User: An asparagine in a loop of the MmcQ-like protein sits against the heavy-chain CDR3 of this antibody Fv.
The target sequence is MDIEQVRDYCLQLPGVTEDAPYGPQMVVFRIEGKIFLHLPLEYADPRISIKLPPEEGQELRERYEAVSAAYHLNKRHWNDVLIENRFSEEQIKSWILESYRLVLNGLPKRLREKYSGA
The starting Fv is VH: EVKLVESGGGLVKPGGSLKLSCAASGFTFDDYEMSWVRQTADKRLEWVASIWDPGKTEYSGSVKGRFTISRDIARNILYLQMSSLRSEDTAMYYCARDGEDEPIFEHWGQGTLVTVSS VL: DVVVTQTPLSLPVSLGDQASISCRSSEVLPIYNGIINLEWYLQKPGQSPKLLIYKVFVRLPGVPDRFSGSGSGTDFTLKISRVEAEDLGVYYCFDNSRPDGKFGGGTKLEIK

Structure prediction before any mutation:
Amino acid sequence: MDIEQVRDYCLQLPGVTEDAPYGPQMVVFRIEGKIFLHLPLEYADPRISIKLPPEEGQELRERYEAVSAAYHLNKRHWNDVLIENRFSEEQIKSWILESYRLVLNGLPKRLREKYSGA
Amino acid sequence: EVKLVESGGGLVKPGGSLKLSCAASGFTFDDYEMSWVRQTADKRLEWVASIWDPGKTEYSGSVKGRFTISRDIARNILYLQMSSLRSEDTAMYYCARDGEDEPIFEHWGQGTLVTVSS
Amino acid sequence: DVVVTQTPLSLPVSLGDQASISCRSSEVLPIYNGIINLEWYLQKPGQSPKLLIYKVFVRLPGVPDRFSGSGSGTDFTLKISRVEAEDLGVYYCFDNSRPDGKFGGGTKLEIK
């Protein structure tokens, strides 16, 4: 999966916005203002940072060399995933969707209700 | 509300040992990186040690091999085992928790004083 | 090893002045995804340190916009456009770009 496919998939998710709060070299994707994916634009070996339950993230980091703690973020919650030629598109999309849902489920109830079924 | 309370400081002779505790409440303890940061009498701050996953620890060069960071997840307690104490280890020791998404010292305790003197 | 130096050690000001605090590292800070993990903390008398700015220039929610951070490479700056009484205390930069994080020596912002 490449950078453009990640961007396109994120923007298909309900209520997702895109911006660059840390400068032009990285784009983030948000639901109701909360980031669920960091997409750096300048790596030769493309990657994403996604939020997962801590226990799941730890298991993936132990299982896959292509998954590491996101050193520039909270390392319990955030995981760097190498996306090119390491995993199927279905697997990467599943993790992106999981990150989106984890962040969505952490929103106040009034905001979560806007996205029932997402 | 996040609350961090350090204890176990005191007066100890050079070469001695001391174990600090940090009681944590108001958050899911295992979801965060926890750290010790110390402040000497001249107000300089020094990061001491951090722990974020089972077996994932980092130490400053000044304490490596002498100090051990650990935690009891079930009791929500962070520990610092200090051994081979030196006069330069005299400081106020703070417990700190990182941010939900950022690798920052977002919450700090009030500190516990360690004095190493003959 | 990496040494992080702050200047000045003491910065006497009048309320309403601009203030500028320098943080310099002996080595270029690593860049991760175009990001530099350089932070600024304020410690008021009798309190624990409190984060103001992370990733060089990103203010935490509730930090007034009179605080701004900038810099790259080895040189970083915190500016306060109009100093208020609540801004007084000791400011620390923190190089969190490596596992072995390093604080600057501190800058005391105080009234003339």
How is the interface arranged?

Advisor: That asparagine is target N74. I mark binder residues HC or LC, numbered sequentially along each chain; unmarked residues are the target's. HC carboxylates pair with K51, R61, K75 and R76, while the LC rests against Y22, M26, Y43 and Y71. Every structure and outcome here comes from computation, with no assay behind it. Each variant is compared with the reference, the best design so far.

User: Weaker or stronger: the binder with D to L at HC position 30 and I to L at LC position 31?

Advisor: Stronger, by prediction, so this becomes the reference. In CDR-H1, HC D30 forms a salt bridge with R76 but lies near the like-charged E55. Leucine keeps the backbone hydrogen bond to R76 and rests against it, plausibly relieving repulsion. LC position 31 has no steady contact either way, though neighbouring LC Y32 gains contacts with A70 and D80. Either substitution could be responsible.

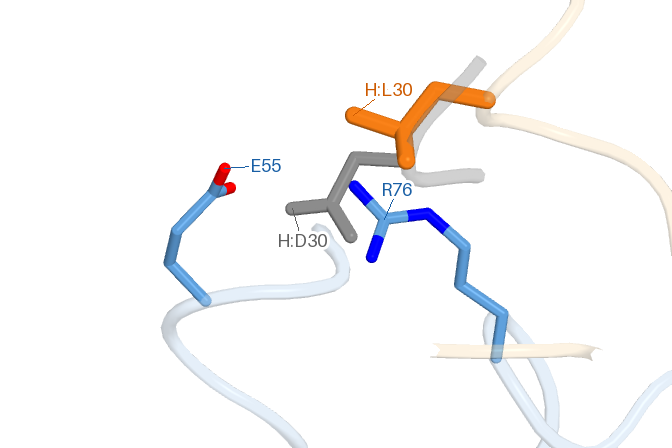
D to L at HC position 30 beside E55 and R76, with the old side chain gray, the new one orange and target residues blue. Here and below, any dashes link polar atoms that lie close in one sampled model; only those that persist from model to model count as bonds in the text.

User: Which way does Y to M at LC position 54 shift affinity?

Advisor: Neither way; predicted affinity is about unchanged, and the reference stays. This framework tyrosine only grazes Y22 and methionine makes no lasting contact, so there is probably little to lose.

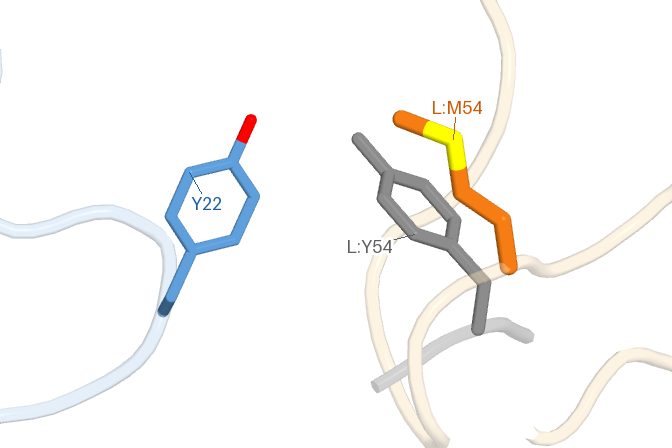
Y to M at LC position 54, with target Y22.

User: Do N to D at LC position 33 and K to S at LC position 55 sacrifice binding strength?

Advisor: Yes, predicted strength falls sharply, and both are dropped. LC N33 nestles against M26, P40 and Y43, hydrogen-bonding to Y43 and S49, while LC K55 lies against Y22. The variant has no reliably modelled complex. A charge may be unwelcome in that snug spot, or serine too short to reach Y22.

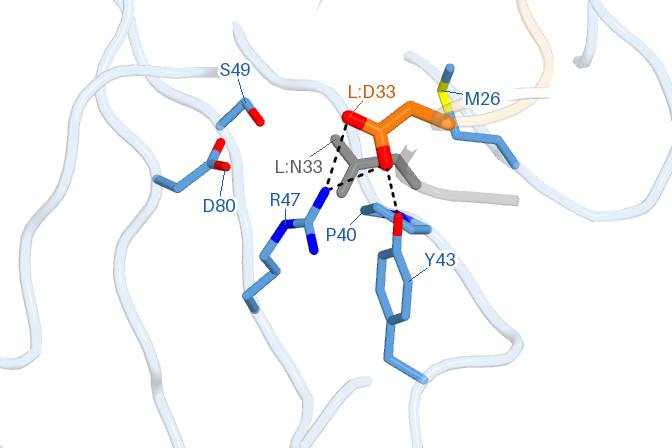
N to D at LC position 33, with target M26, P40, Y43 and S49.

User: I'm curious whether L to D at HC position 30, with N to F at LC position 37, holds the target more firmly.

Advisor: No, less firmly in the prediction, so the reference stands. Aspartate restores the R76 salt bridge, and phenylalanine touches H72 as the asparagine does. However, LC Y32 loses its packing with A70 and D80, and LC N33 its bond to S49. The larger ring may disturb CDR-L1, or the returning charge may be the cost.

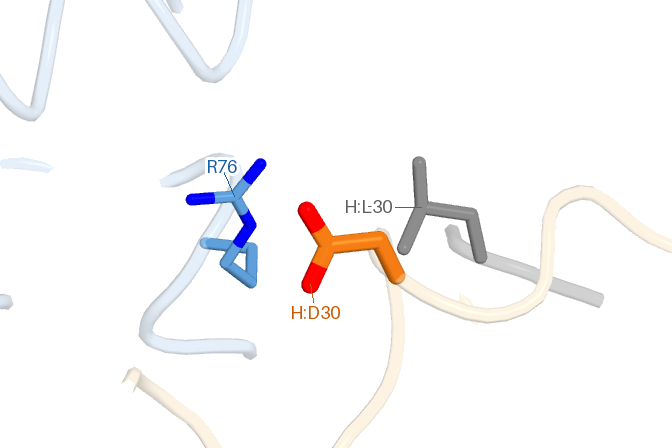
L to D at HC position 30, with target R76.

User: Weaker or stronger: G to M at HC position 99 with N to S at LC position 96?

Advisor: Weaker, as modelled, and neither is kept. The CDR-H3 glycine skims N74, whereas methionine finds no steady partner. In CDR-L3, serine loses the backbone hydrogen bond that LC N96 has with H72. That loss or reduced loop flexibility could explain the decline.

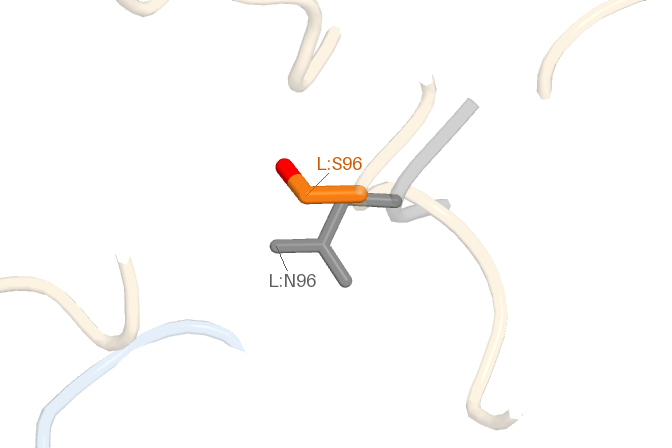
N to S at LC position 96, with no target residue near enough to draw.

User: Predict the direction for E to I at HC position 100 with P to V at LC position 99.

Advisor: Steeply downward; affinity likely drops, and the pair is discarded. HC E100 has a salt bridge with K51 and a backbone hydrogen bond to N74, while LC P99 leans on Y71. No trustworthy arrangement emerges for the variant. Isoleucine cannot pair with lysine, and valine may relax a loop that proline shapes, but the effects are inseparable here.

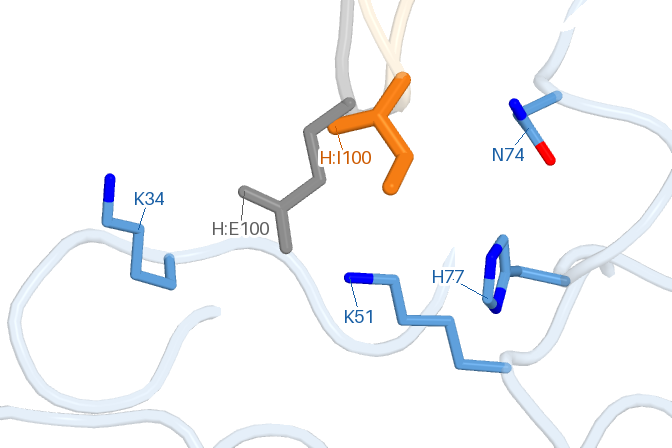
E to I at HC position 100, with target K51, N74 and H77.

User: Is strength sacrificed by D to V at HC position 101 with F to T at LC position 57?

Advisor: Yes, a large loss is predicted, so the reference holds. Valine keeps the main-chain bond with N74 and still touches W78, but lacks aspartate's salt bridge to K51 and hydrogen bond to W78. Threonine gives up the contact between LC F57 and Y22. Both the polar and the aromatic losses may contribute.

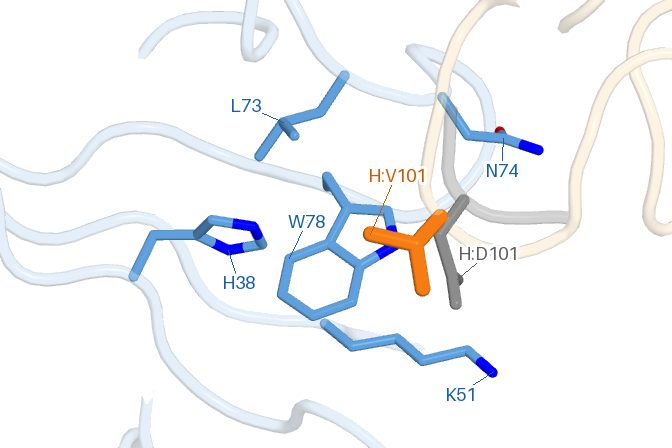
D to V at HC position 101, with target K51, N74 and W78.

User: Does Y to F at LC position 32 leave the target bound more firmly?

Advisor: No, far less firmly by prediction, and tyrosine stays. It lies against A70, H72 and D80 and hydrogen-bonds to D80. Phenylalanine lacks the hydroxyl and contacts Y71 and H72 instead, while LC S97 loses its backbone bond to H72. These changes alone do not establish why the drop is so large.

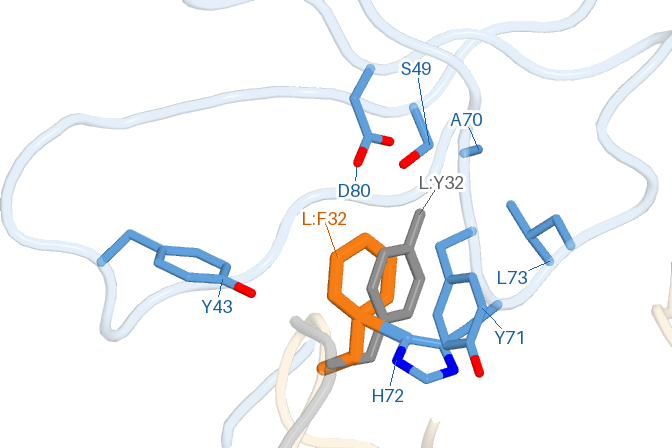
Y to F at LC position 32, with target A70, Y71, H72 and D80.

User: Weaker or stronger: Y to L at that same LC position 32?

Advisor: Neither; predicted binding is similar, and the reference is retained. Leucine touches only H72 and also lacks the D80 bond, so that bond appears dispensable. New contacts, including HC W52 against Y71, may compensate, but why leucine fares better than phenylalanine is unclear.

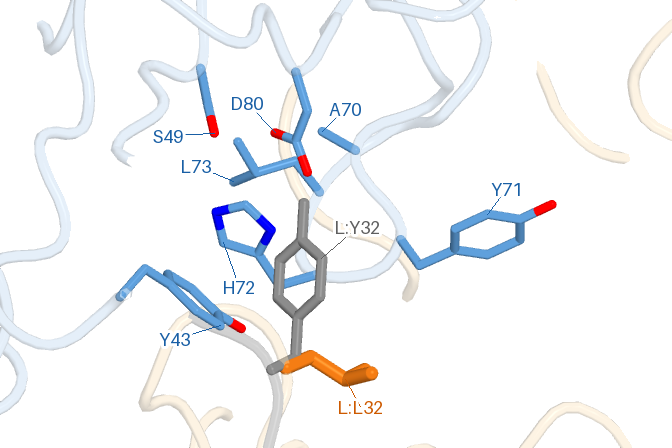
Y to L at LC position 32, with target A70, H72 and D80.

User: Where does L to I at HC position 30 move affinity?

Advisor: In neither direction; it is likely unchanged, so leucine remains. Isoleucine still rests against R76, though without the backbone hydrogen bond, and HC E100 loses its K51 salt bridge. Either aliphatic side chain seems to suit this position.

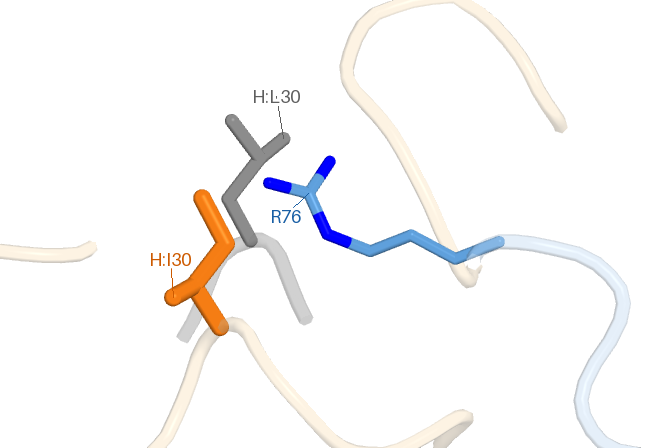
L to I at HC position 30, with target R76.

User: Do N to A at LC position 33 and G to D at LC position 34 cost binding strength?

Advisor: Yes, predicted strength declines, and they are set aside. Alanine retains P40 and Y43, including the backbone bond, but loses M26 and the side-chain hydrogen bonds to Y43 and S49. Aspartate touches Q25 without glycine's backbone bond to it, and sits near E42. Lost bonds and charge repulsion are both plausible causes.

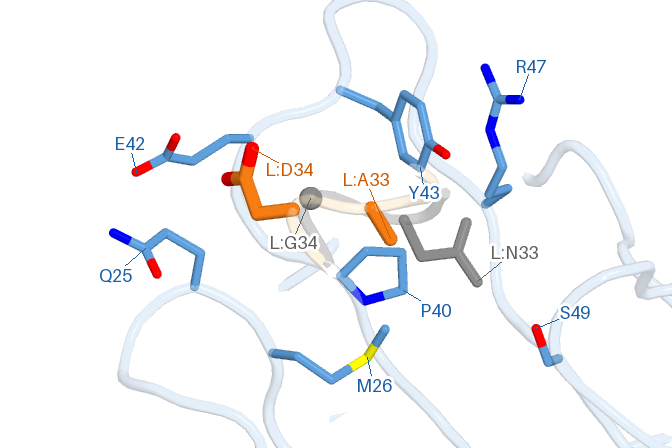
N to A at LC position 33 and G to D at LC position 34, with target Q25, E42, Y43 and S49.

User: I wonder whether E to K at HC position 102 gives a firmer hold.

Advisor: No, the modelled hold is about as firm, leaving the reference in place. Glutamate's hydrogen bond to Y22 disappears, and lysine has no steady contact. CDR-H3 adjusts: HC D101 loses its bonds to K51 and N74, while HC E100 gains a main-chain bond with N74 and contacts with H77, perhaps offsetting the losses.

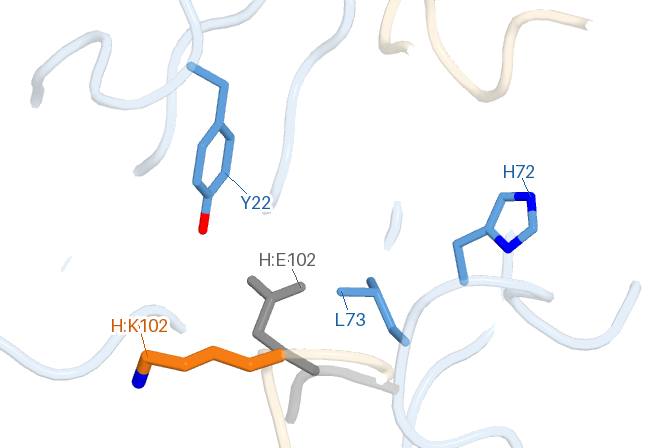
E to K at HC position 102, with target Y22, H72 and L73.

User: Weaker or stronger: D to E at HC position 31 with R to K at LC position 98?

Advisor: Neither, by prediction, so they are not adopted. Glutamate keeps the backbone bond to N74 and hydrogen-bonds to H77, which aspartate simply touches. Lysine, like arginine, only brushes Y71. Both substitutions preserve charge, which may explain the tolerance.

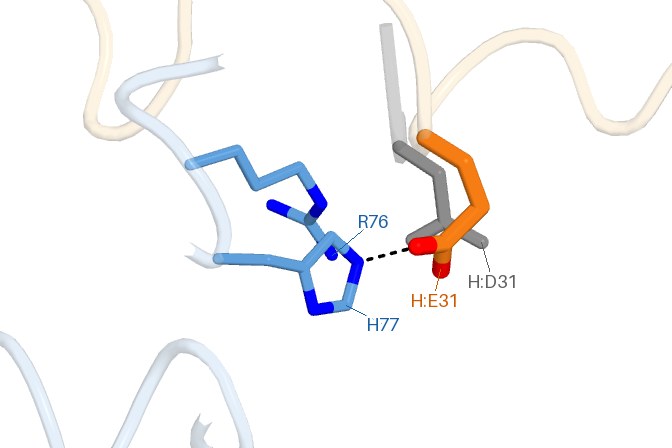
D to E at HC position 31, with target R76 and H77.

User: Predict how P to N at HC position 103 shifts affinity.

Advisor: Strongly upward; affinity likely rises, and this becomes the reference. Asparagine keeps proline's contacts with H72 and L73 and adds a main-chain hydrogen bond with H72. HC G99 also regains a backbone bond to N74. Proline has no backbone NH and restricts the chain, so replacing it may let CDR-H3 fit the target loop better.

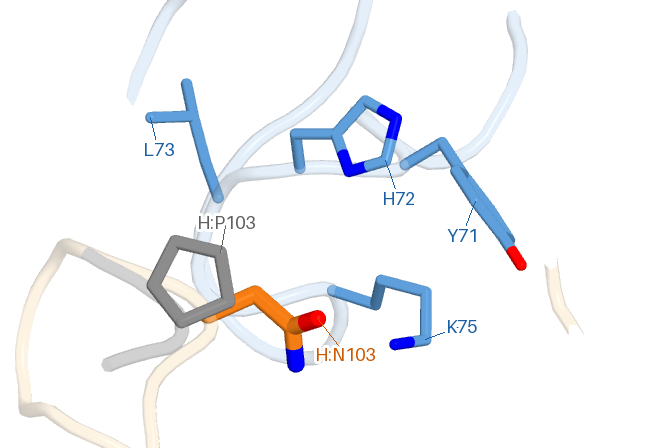
P to N at HC position 103, with target H72 and L73.

User: Do G to P at HC position 99 and S to K at LC position 97 sacrifice strength?

Advisor: No, predicted strength is about preserved, and the reference stays. Proline loses glycine's backbone bond to N74, and lysine loses serine's faint contact with H72. Backbone bonds from HC D101, HC N103 and LC N96 also vanish, while LC N33 regains S49. The contacts do not explain the tolerance, and they caution against crediting any single bond.

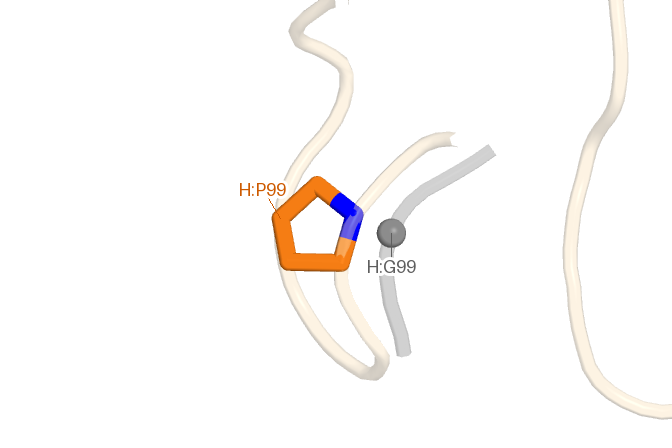
G to P at HC position 99, with no target residue close enough to show.

User: Is the target held more firmly with D to G at HC position 53 and N to Y at LC position 96?

Advisor: No, far less firmly in the prediction, and both are rejected. HC D53 in CDR-H2 forms salt bridges with R61 and R76, and LC N96 has its backbone bond to H72. The variant cannot be placed on the target with confidence. Glycine removes the charge and tyrosine may crowd the loop; either could be to blame.

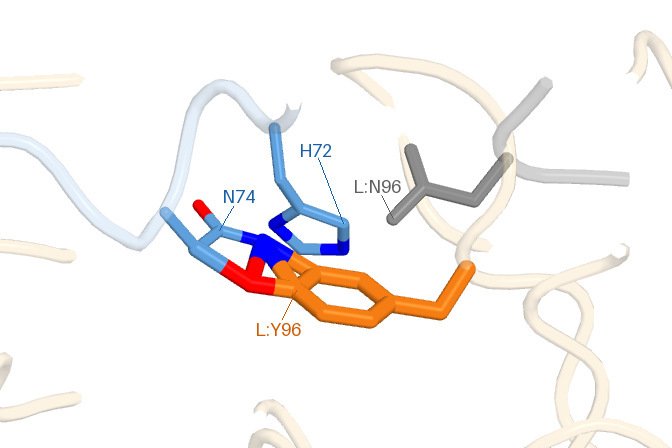
N to Y at LC position 96, with target H72 and N74.

User: Which design comes out best overall?

Advisor: The one with D to L at HC position 30, P to N at HC position 103 and I to L at LC position 31. Its interface is confidently modelled, and it is predicted to bind far better than the start.
Its sequence is VH: EVKLVESGGGLVKPGGSLKLSCAASGFTFLDYEMSWVRQTADKRLEWVASIWDPGKTEYSGSVKGRFTISRDIARNILYLQMSSLRSEDTAMYYCARDGEDENIFEHWGQGTLVTVSS VL: DVVVTQTPLSLPVSLGDQASISCRSSEVLPLYNGIINLEWYLQKPGQSPKLLIYKVFVRLPGVPDRFSGSGSGTDFTLKISRVEAEDLGVYYCFDNSRPDGKFGGGTKLEIK

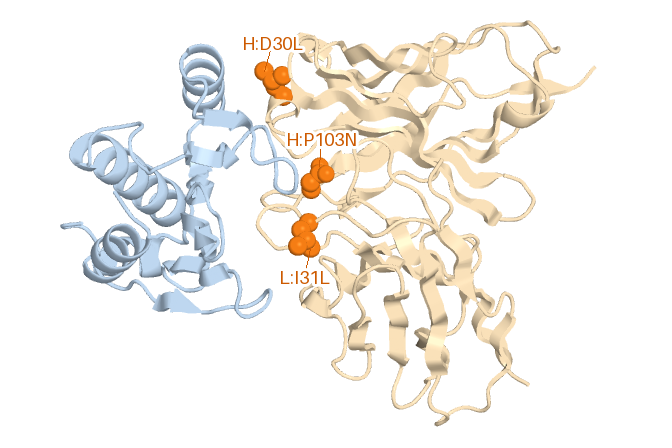
The final complex, with the target pale blue, the binder pale orange and side chains that differ from the start as orange spheres.

User: What does this target want from a binder?

Advisor: The predictions favor a CDR-H3 that hydrogen-bonds along the loop from H72 to N74, with asparagine over proline at HC position 103 as the clearest gain. They favor carboxylates at HC positions 53, 100 and 101, facing R61, R76 and K51, and an aliphatic residue at HC position 30, beside R76.

On the LC, they favor tyrosine or leucine at position 32, asparagine at 33 and 96, glycine at 34, and LC K55 and LC F57 against Y22. Most of these preferences rest on paired substitutions, so individual contributions are uncertain. HC position 102 and LC position 54 appear tolerant.

The predictions argue against phenylalanine at LC position 32 and, more tentatively, against acids at LC positions 33 and 34, bulky rings at LC positions 37 and 96, and stripping the carboxylates that face the target's basic patch.